Tuning a minibinder against an iron-containing alcohol dehydrogenase

A tryptophan sits in a loop of this target, with a lysine nearby and the greasy side of a helix next door. The protein is an iron-containing alcohol dehydrogenase from Gammaproteobacteria, possibly just one domain of it, and the binder is a 74-residue miniprotein with a helix and three strands. All structures and effects here come from computation, with no experiment behind them.

The target sequence: MSFMLALPKISLHGAGAIAVMVNLVANKQWGKALIVTDGQLVKLGLLDSLFSALDEHQMSYHLFDEVFPNPTEELVQKGFAAYQSAECDYIIAFGGGSPIDTAKAVKILTANPGPSTAYSG

The starting binder: SAAEEVLEAAAEKMQEALDEIEKEDDKEVEVEVEEVEEEEGGVKINLGIIIERKNGIPFIAINMKIKIIEEEEQ

Computed backbone of the complex, before any changes:
């Protein structure tokens, strides 16, 4: 029995507030968002209301959905590189602690892009 | 309805937060938006929205609060 599609009942509360938030942000004209999240949350459809709201307002974004539990400095550097290459202007984090922590670390890099975040390999 | 009133209150708080972070760099405002529904079992996810501006760029966090609701005696 390798793939039962029956998931437990999942109810997302506050999704209407996402649409309200996006509408208010649209009025600010902040440019392009980097969305920082966990790919499992995307697969579960938990970001669908966010995507729909952004699309409805024709707001640009780049999805960075590679976050995993206990994010590493390498992951943060990937997120910052995505932010720069996609020419993002602000950040939306979606999820629990790991996506939020990753996004906050990326935000710090946008203000302090110096060598303190160099690779170690 | 009660749901509409909760959303209107959240919208007002979010608008104030968005206006506030544009006035002051290095400011954080948390807007918690939580609608509690009674469910018989399953997974409930409540969202909080954090709006901040720190070091020049806006930052929004959609914080998930996950709760497992177990069904009781039938």
């Amino acid at each position: 029995m390798s793939f039962m599609l029956a998931l437990p009942k999942i109810s997302l509360h506050g999704a209407g507030a996402i649409a309200v938030m996006v509408n208010l942000v649209a009025n600010k004209q902040w440019g392009k968002a980097l969305i920082v999240t966990d790919g499992q949350l995307v697969k579960l459809g938990l970001l669908d209301s966010l995507f729909s709201a952004l699309d409805e307002h024709q707001m640009s974004y780049h999805l960075f959905d590679e976050v995993f539990p206990n994010p590493t400095e390498e992951l943060v550097q990937k997120g910052f590189a995505a932010y720069q290459s996609a020419e993002c202007d602000y950040i939306i984090a979606f999820g629990g602690g790991s996506p939020i922590d990753t996004a906050k670390a990326v935000k710090i890099l946008t203000a302090n892009p110096g060598p303190s975040t160099a690779y170690s390999g | 309805s009660a749901a509409e009133e909760v959303l209107e209150a959240a919208a007002e708080k979010m608008q104030e937060a968005l206006d506030e972070i544009e006035k002051e760099d290095d400011k954080e405002v948390e807007v918690e938006v939580e609608e509690v529904e009674e469910e018989e079992g399953g997974v409930k996810i409540n969202l909080g929205i954090i709006i901040e501006r720190k070091n020049g760029i806006p930052f929004i966090a959609i914080n998930m609060k996950i709760k497992i609701i177990e069904e009781e005696e039938q």

The binder's helix lies across the target's Met21, Leu24, Lys28 and that tryptophan, Trp30, while its third strand pairs with the target's backbone from Ile91 to Gly95. Each candidate mutates the working design, the best binder so far, and is compared with it. Mutations are always in the binder, and the residues they touch are the target's.

What happens with Pro58Lys and Phe59Met together in the third strand? Pro58 rests on Trp30 and Tyr90, and Phe59 lies against Ile91, Ala103, Lys104 and Lys107. The candidate is predicted to bind better and becomes the working design. Lys58 keeps Trp30 and a backbone hydrogen bond to Ile91 but leaves Tyr90, while Met59 retains Ile91, Ala103 and Lys104. The binder's Val43 also loses its backbone pairing with the target. These contacts don't explain the gain, and neither mutation can be credited alone.

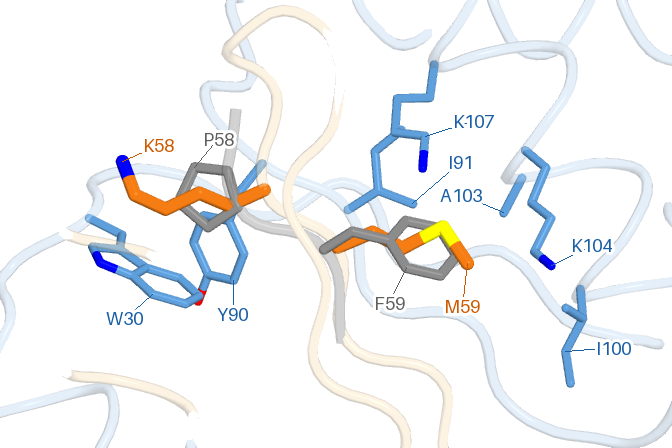
Pro58Lys and Phe59Met near Trp30, Ile91 and Lys104, with old side chains in gray, new ones in orange and target residues in blue. These views use one predicted model apiece and draw its polar contacts as dashes; the description keeps to bonds found in a majority of the models.

How does Ile62Val fare, farther along that strand? Ile62 touches Ile18, Met21, Leu50 and Phe94, and its backbone bonds to Ala93 and Gly95. Predicted binding is about the same, so isoleucine stays. Valine gives up Met21 and Leu50 but keeps the backbone bonds, which may matter more here than side-chain reach.

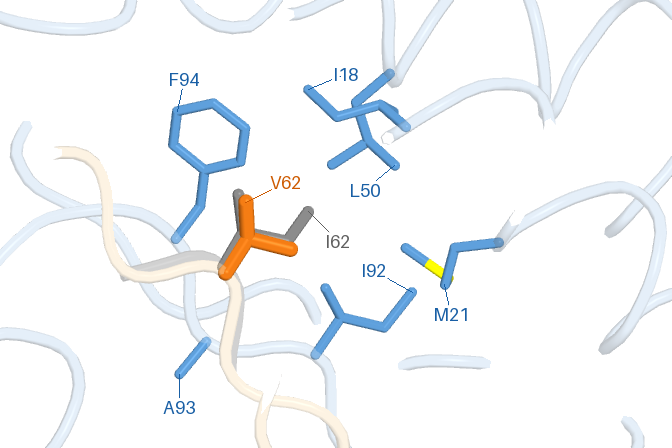
Ile62Val among the target's Ile18, Met21, Leu50 and Phe94.

Does Gly48Asn, in the second strand, make a difference? The glycine has no lasting contact with the target. By the model, the candidate is about as likely to bind, and it is set aside. Asparagine finds no partner either, which probably explains the tie.

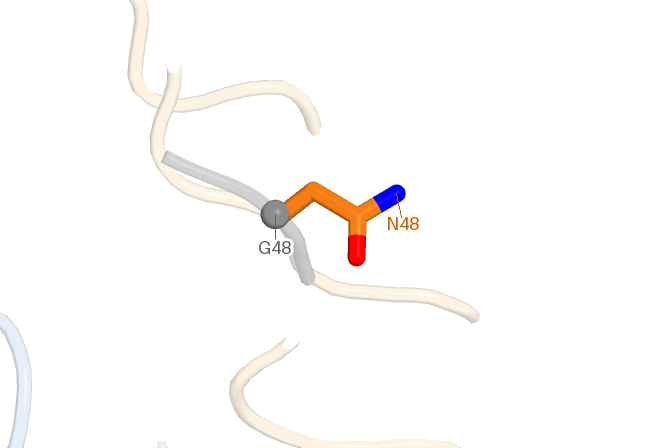
Gly48Asn, with no target residue near enough to draw.

What about adding a charge to the helix with Gln15Glu? Gln15 leans on Leu24. The prediction hardly moves, and glutamine stays. Glutamate is nearly the same shape and leans on Leu24 too, without forming a salt bridge to the target's Lys28.

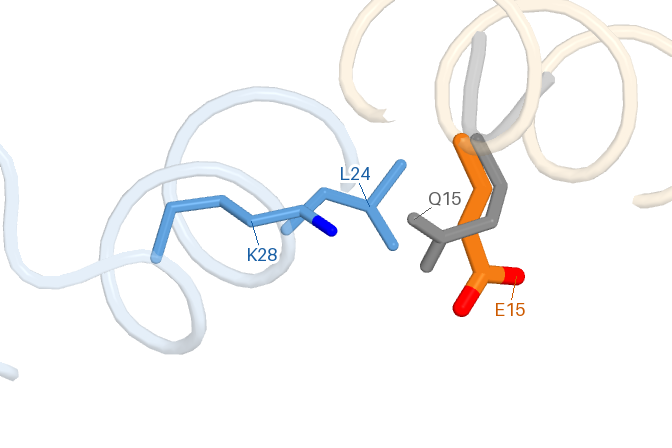
Gln15Glu beside the target's Leu24 and Lys28.

How do Asp19Asn and Met64Gln do as a pair? Asp19, in the helix, forms a salt bridge with Lys28. Met64, in the third strand, touches Ile10, Leu46 and Phe94 and bonds to the backbone of Gly95. The candidate is predicted to bind about as well and is not kept. Asn19 still hydrogen-bonds to Lys28, and Gln64 turns to His13, bonding to its backbone. The new polar contacts may make up for those lost.

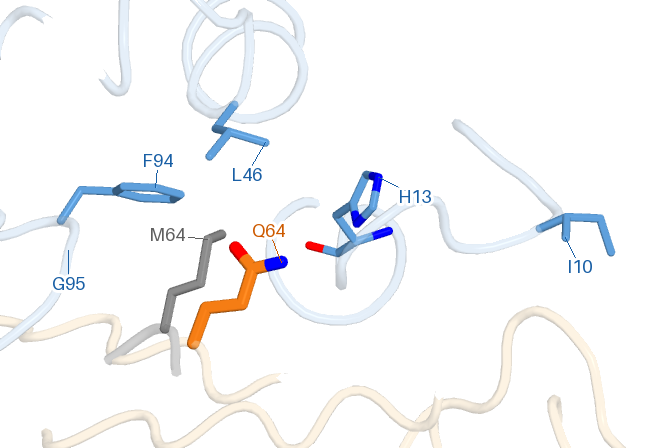
Met64Gln near the target's Ile10, His13, Leu46 and Phe94.

What comes of Leu18Val with Ile60Asp? From the helix, Leu18 covers Leu24, Val25 and Trp30. From the third strand, Ile60 meets Met21 and Trp30, with backbone bonds to Ile91 and Ala93. This candidate is far less likely to bind, by the model, and is dropped. It has no reliable placement on the target, so new contacts can't be read. Burying aspartate's charge among greasy side chains is a plausible cause, though this pair alone can't establish it.

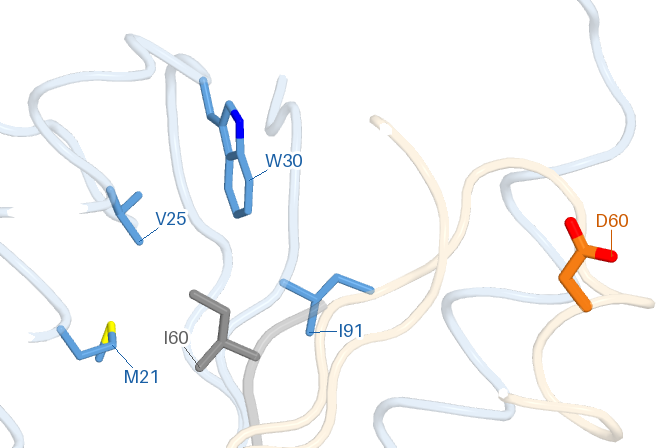
Ile60Asp laid onto the earlier design's pose, near the target's Met21, Val25 and Trp30.

And Leu18Arg with Glu22Asp, both in the helix? Leu18 sits on its hydrophobic patch, while Glu22 lies against Lys28 and hydrogen-bonds to Trp30. Predicted binding is worse, and the working design stands. Asp22 preserves both contacts and makes a salt bridge with Lys28. Arg18, however, leaves Val25 and Trp30 and brings its positive charge close to that lysine. A charge on this patch looks like the liability, although the mutations aren't separated.

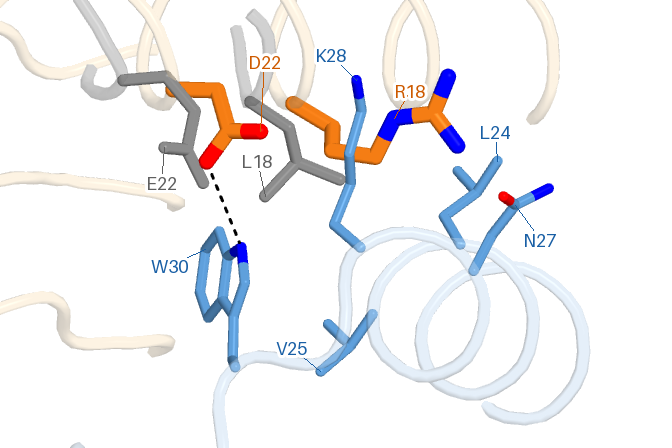
Leu18Arg and Glu22Asp around the target's Leu24, Lys28 and Trp30.

Does the extra carbon of Val36Ile register? Val36, in the first strand, has no regular partner on the target. The model rates the candidate about as likely to bind, so valine remains. Isoleucine only grazes Ile10, Ser11 and His13, presumably too lightly to count.

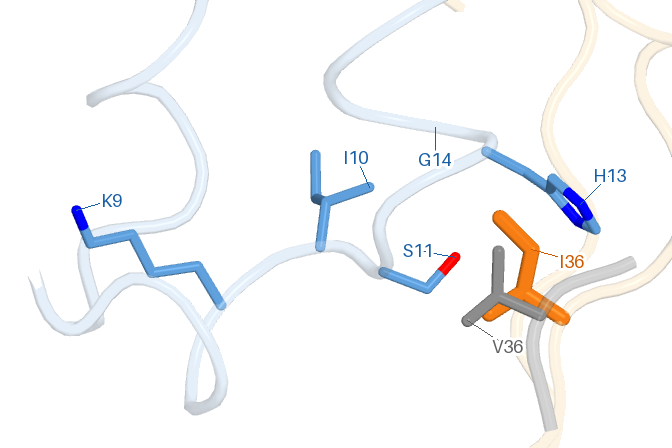
Val36Ile near the target's Ile10, Ser11 and His13.

How about Ile49Met in the second strand? Ile49 touches Met21. The result is a predicted tie, and the mutation is left behind. Methionine reaches Ala17 and Ile18 as well, and the binder's Met14 picks up Ala17. The cost of fixing a more flexible side chain in place may offset the wider contact.

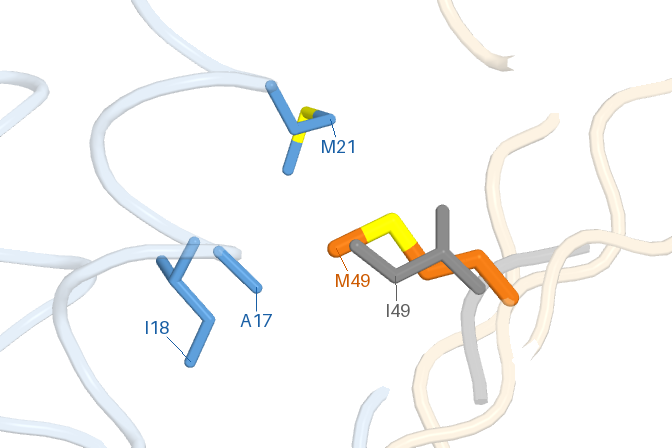
Ile49Met beside the target's Ala17, Ile18 and Met21.

What does an aromatic ring do in Val43Tyr? In the working design, this second-strand valine has no consistent hold on the target. Predicted binding is essentially unchanged, and valine stays. Tyrosine doesn't settle on the target either, so its bulk seems to go unused.

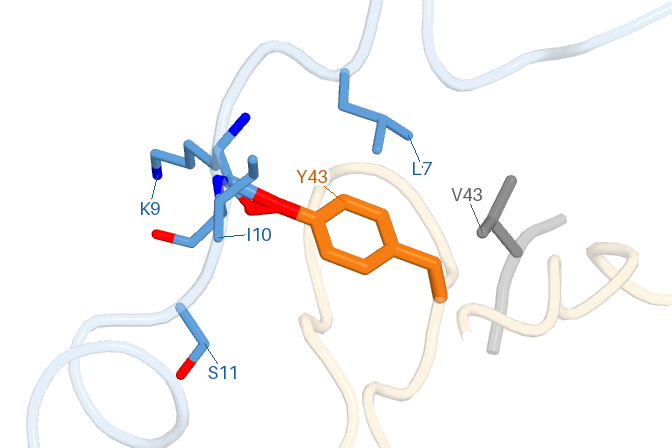
Val43Tyr near the target's Lys9, Ile10 and Ser11.

What about a ring elsewhere in that strand, with Ile51Phe? Ile51 also lacks a stable contact with the target. This candidate is more likely to bind, by the model, and takes over as the working design. Phe51 reaches Met21, and methionine's sulfur and carbons generally sit well against aromatic rings. That contact probably outweighs the ones lost elsewhere, between the binder's Met14, Ile62 and Asn63 and the target's Val20, Ile18 and Ile100, respectively.

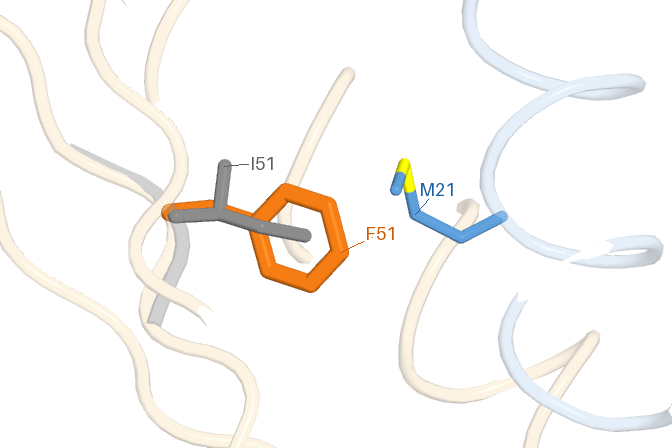
Ile51Phe next to the target's Met21.

How does Ile57Val fare alongside Lys58Pro, which restores the original proline? Ile57, in the third strand, fits against Lys107, Thr110 and Ala111, while Lys58 rests on Trp30. The pair is predicted to bind worse and is discarded. Pro58 regains Tyr90, but Val57 holds only Lys107, and the binder's Glu22 loses its hydrogen bond to Trp30. Reduced packing at position 57 could be responsible, as could the proline's return.

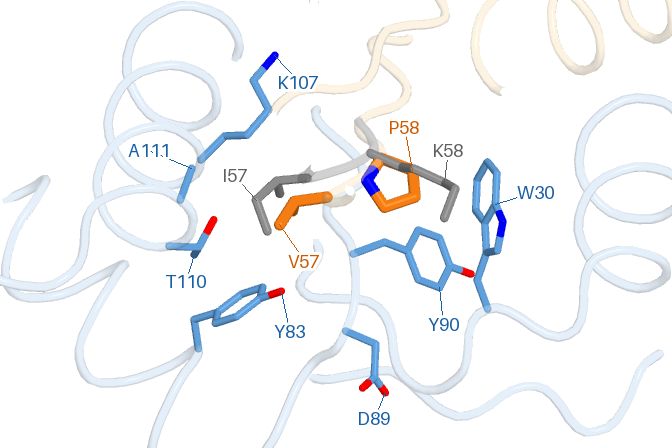
Ile57Val and Lys58Pro with the target's Trp30, Tyr90, Lys107, Thr110 and Ala111.

What do Glu40Tyr and Lys54Gly bring? Glu40, in a loop, makes no steady contact, and Lys54, in the second strand, just brushes Lys107. The candidate is predicted to bind much as before, so neither is adopted. Tyr40 settles against Lys9, and Gly54 still skims Lys107. Both positions seem peripheral to the interface.

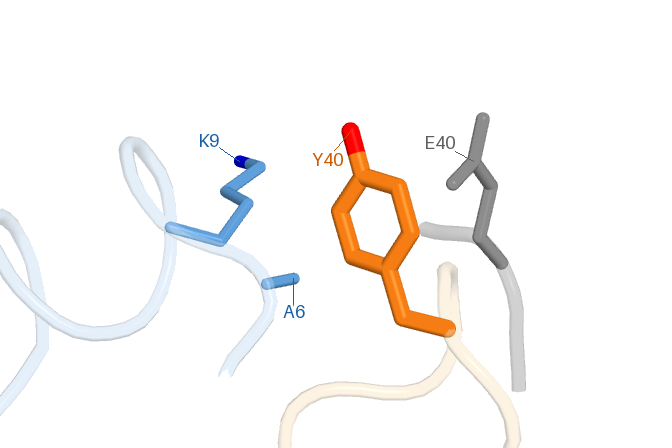
Glu40Tyr near the target's Ala6 and Lys9.

What happens with Ile62Pro? Ile62 now touches Met21 and Phe94, with its backbone still bonded to Ala93 and Gly95. The candidate is predicted to bind far worse and is rejected. No dependable pose emerges. Proline lacks a backbone NH and fits poorly within a strand, so it likely breaks the pairing that valine preserved.

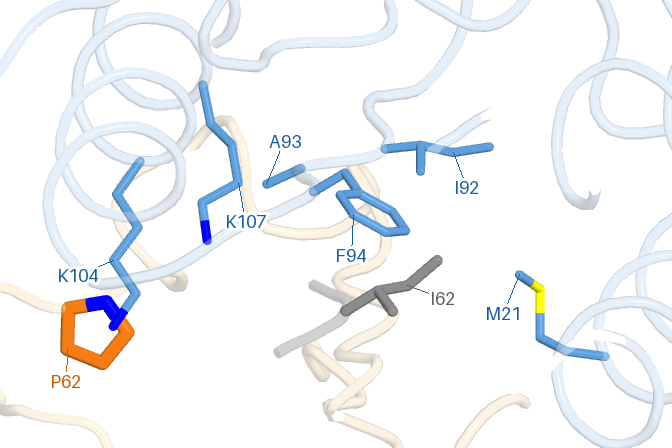
Ile62Pro laid onto the earlier design's pose, near the target's Met21, Ala93 and Phe94.

How do two aspartates, Leu18Asp and Glu37Asp, work out? Leu18 covers Leu24, Val25 and Trp30, and Glu37, in the first strand, lies against His13. By the model, binding becomes less likely, and both are dropped. Asp18 forms a salt bridge with Lys28 but leaves Val25 and Trp30, and the binder's Ile21 slips off Trp30 too. Asp37 loses His13. Either mutation could contribute, but position 18 has now done poorly with both signs of charge, suggesting that the greasy patch disfavors them.

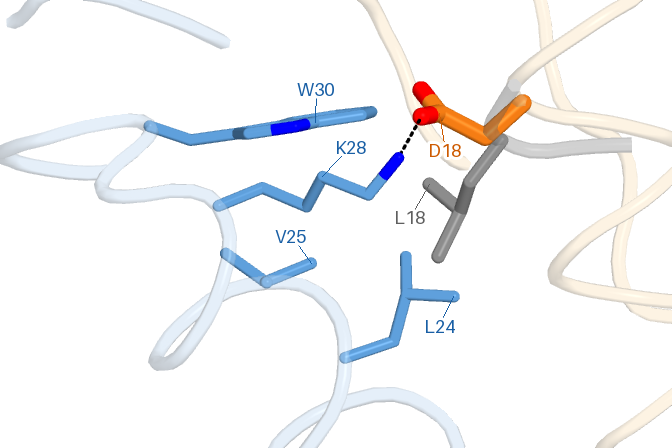
Leu18Asp among the target's Leu24, Val25, Lys28 and Trp30.

What does Leu18Val do by itself? It shortens the same leucine over Leu24, Val25 and Trp30. Binding is predicted to be about the same, and leucine stays. Val18 trades those contacts for Lys28, so leucine's exact fit appears dispensable when the replacement is nonpolar. This also points to Ile60Asp as the main problem in the earlier pair, though the working design has since changed.

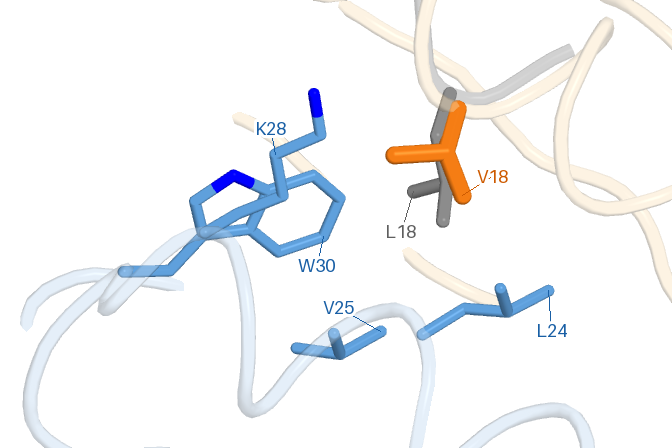
Leu18Val with the target's Leu24, Val25, Lys28 and Trp30.

What if Val33Gly removes a side chain from the first strand? Val33 rests on Ala17. The model finds this candidate less likely to bind, so valine is retained. Glycine loses Ala17, and the binder's Ile57 loses Ala111, although a few contacts appear elsewhere. Glycine also favors strands much less than valine does, so it may loosen the binder's sheet.

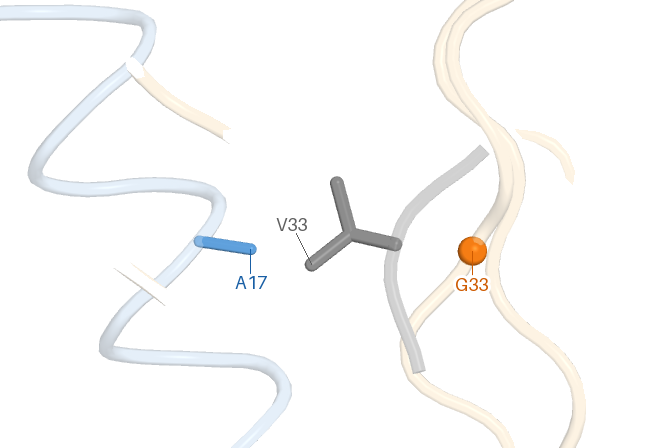
Val33Gly beside the target's Ala17.

How do Glu35Gln and Ile60Val fare together? Glu35, in the first strand, hydrogen-bonds to the backbone of Ala17, and Ile60 lies against Met21 and Trp30. Predicted binding gets worse, and neither is kept. Gln35 loses its hold on the target, while Val60 keeps the same partners and backbone bonds. The missing hydrogen bond is the visible loss, but a smaller side chain at 60 may also fill its space less well.

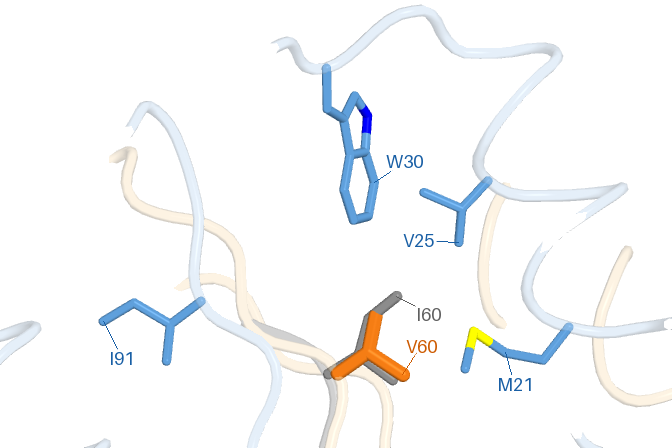
Ile60Val near the target's Met21, Val25 and Trp30.

What about Met14Tyr with Ile57Met? Met14, in the helix, touches Ala17, Met21 and Leu24, and Ile57 meets Lys107, Thr110 and Ala111. This pair is predicted to bind worse and is not carried forward. Tyr14 exchanges Ala17 for Val20, Met57 exchanges Ala111 for Tyr83, and the binder's Met59 loses Lys107. Both replacements at 57 give up Ala111, hinting that isoleucine's shape suits this spot, but neither was tried alone.

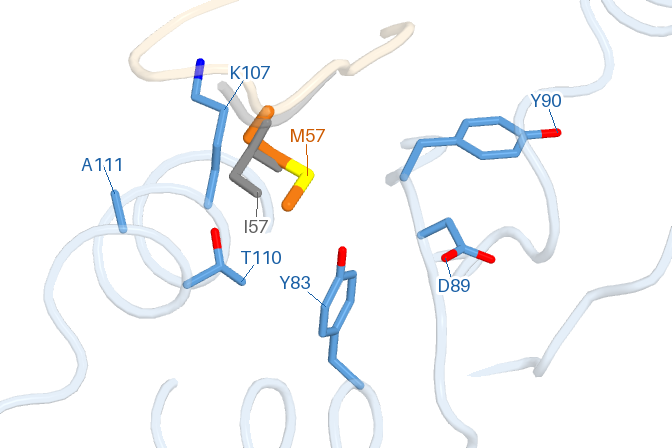
Ile57Met near the target's Tyr83, Lys107, Thr110 and Ala111.

The best design overall carries Pro58Lys, Phe59Met and Ile51Phe. It is predicted to bind better than the starting binder, with a confidently modelled interface.

Its sequence: SAAEEVLEAAAEKMQEALDEIEKEDDKEVEVEVEEVEEEEGGVKINLGIIFERKNGIKMIAINMKIKIIEEEEQ

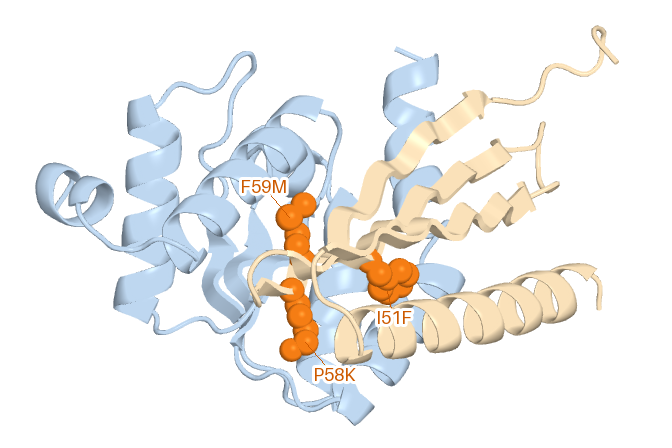
The final complex, with the target in pale blue, the binder in pale orange and side chains that differ from the start as orange spheres.

The predictions favor a binder whose third strand pairs with the target's Ile91, Ala93 and Gly95, and whose hydrophobic side chains cover the target's Met21 and Trp30. In the binder, that means isoleucine at 60, isoleucine or valine at 62, a nonpolar residue at 18 and phenylalanine at 51. Lys58 and Met59 are favored as a pair, and Val33 is worth keeping against the target's Ala17. Evidence from paired mutations supports, less firmly, the binder's Met14, Glu35 and Ile57. Its Asp19 and Glu22 complement the target's Lys28, though the salt bridge from 19 appears replaceable.

The predictions argue against proline at binder position 62, glycine at 33 and, probably, aspartate at 60 or either charge at 18. Extra bulk at peripheral positions such as 36, 40 and 43 brings no predicted gain.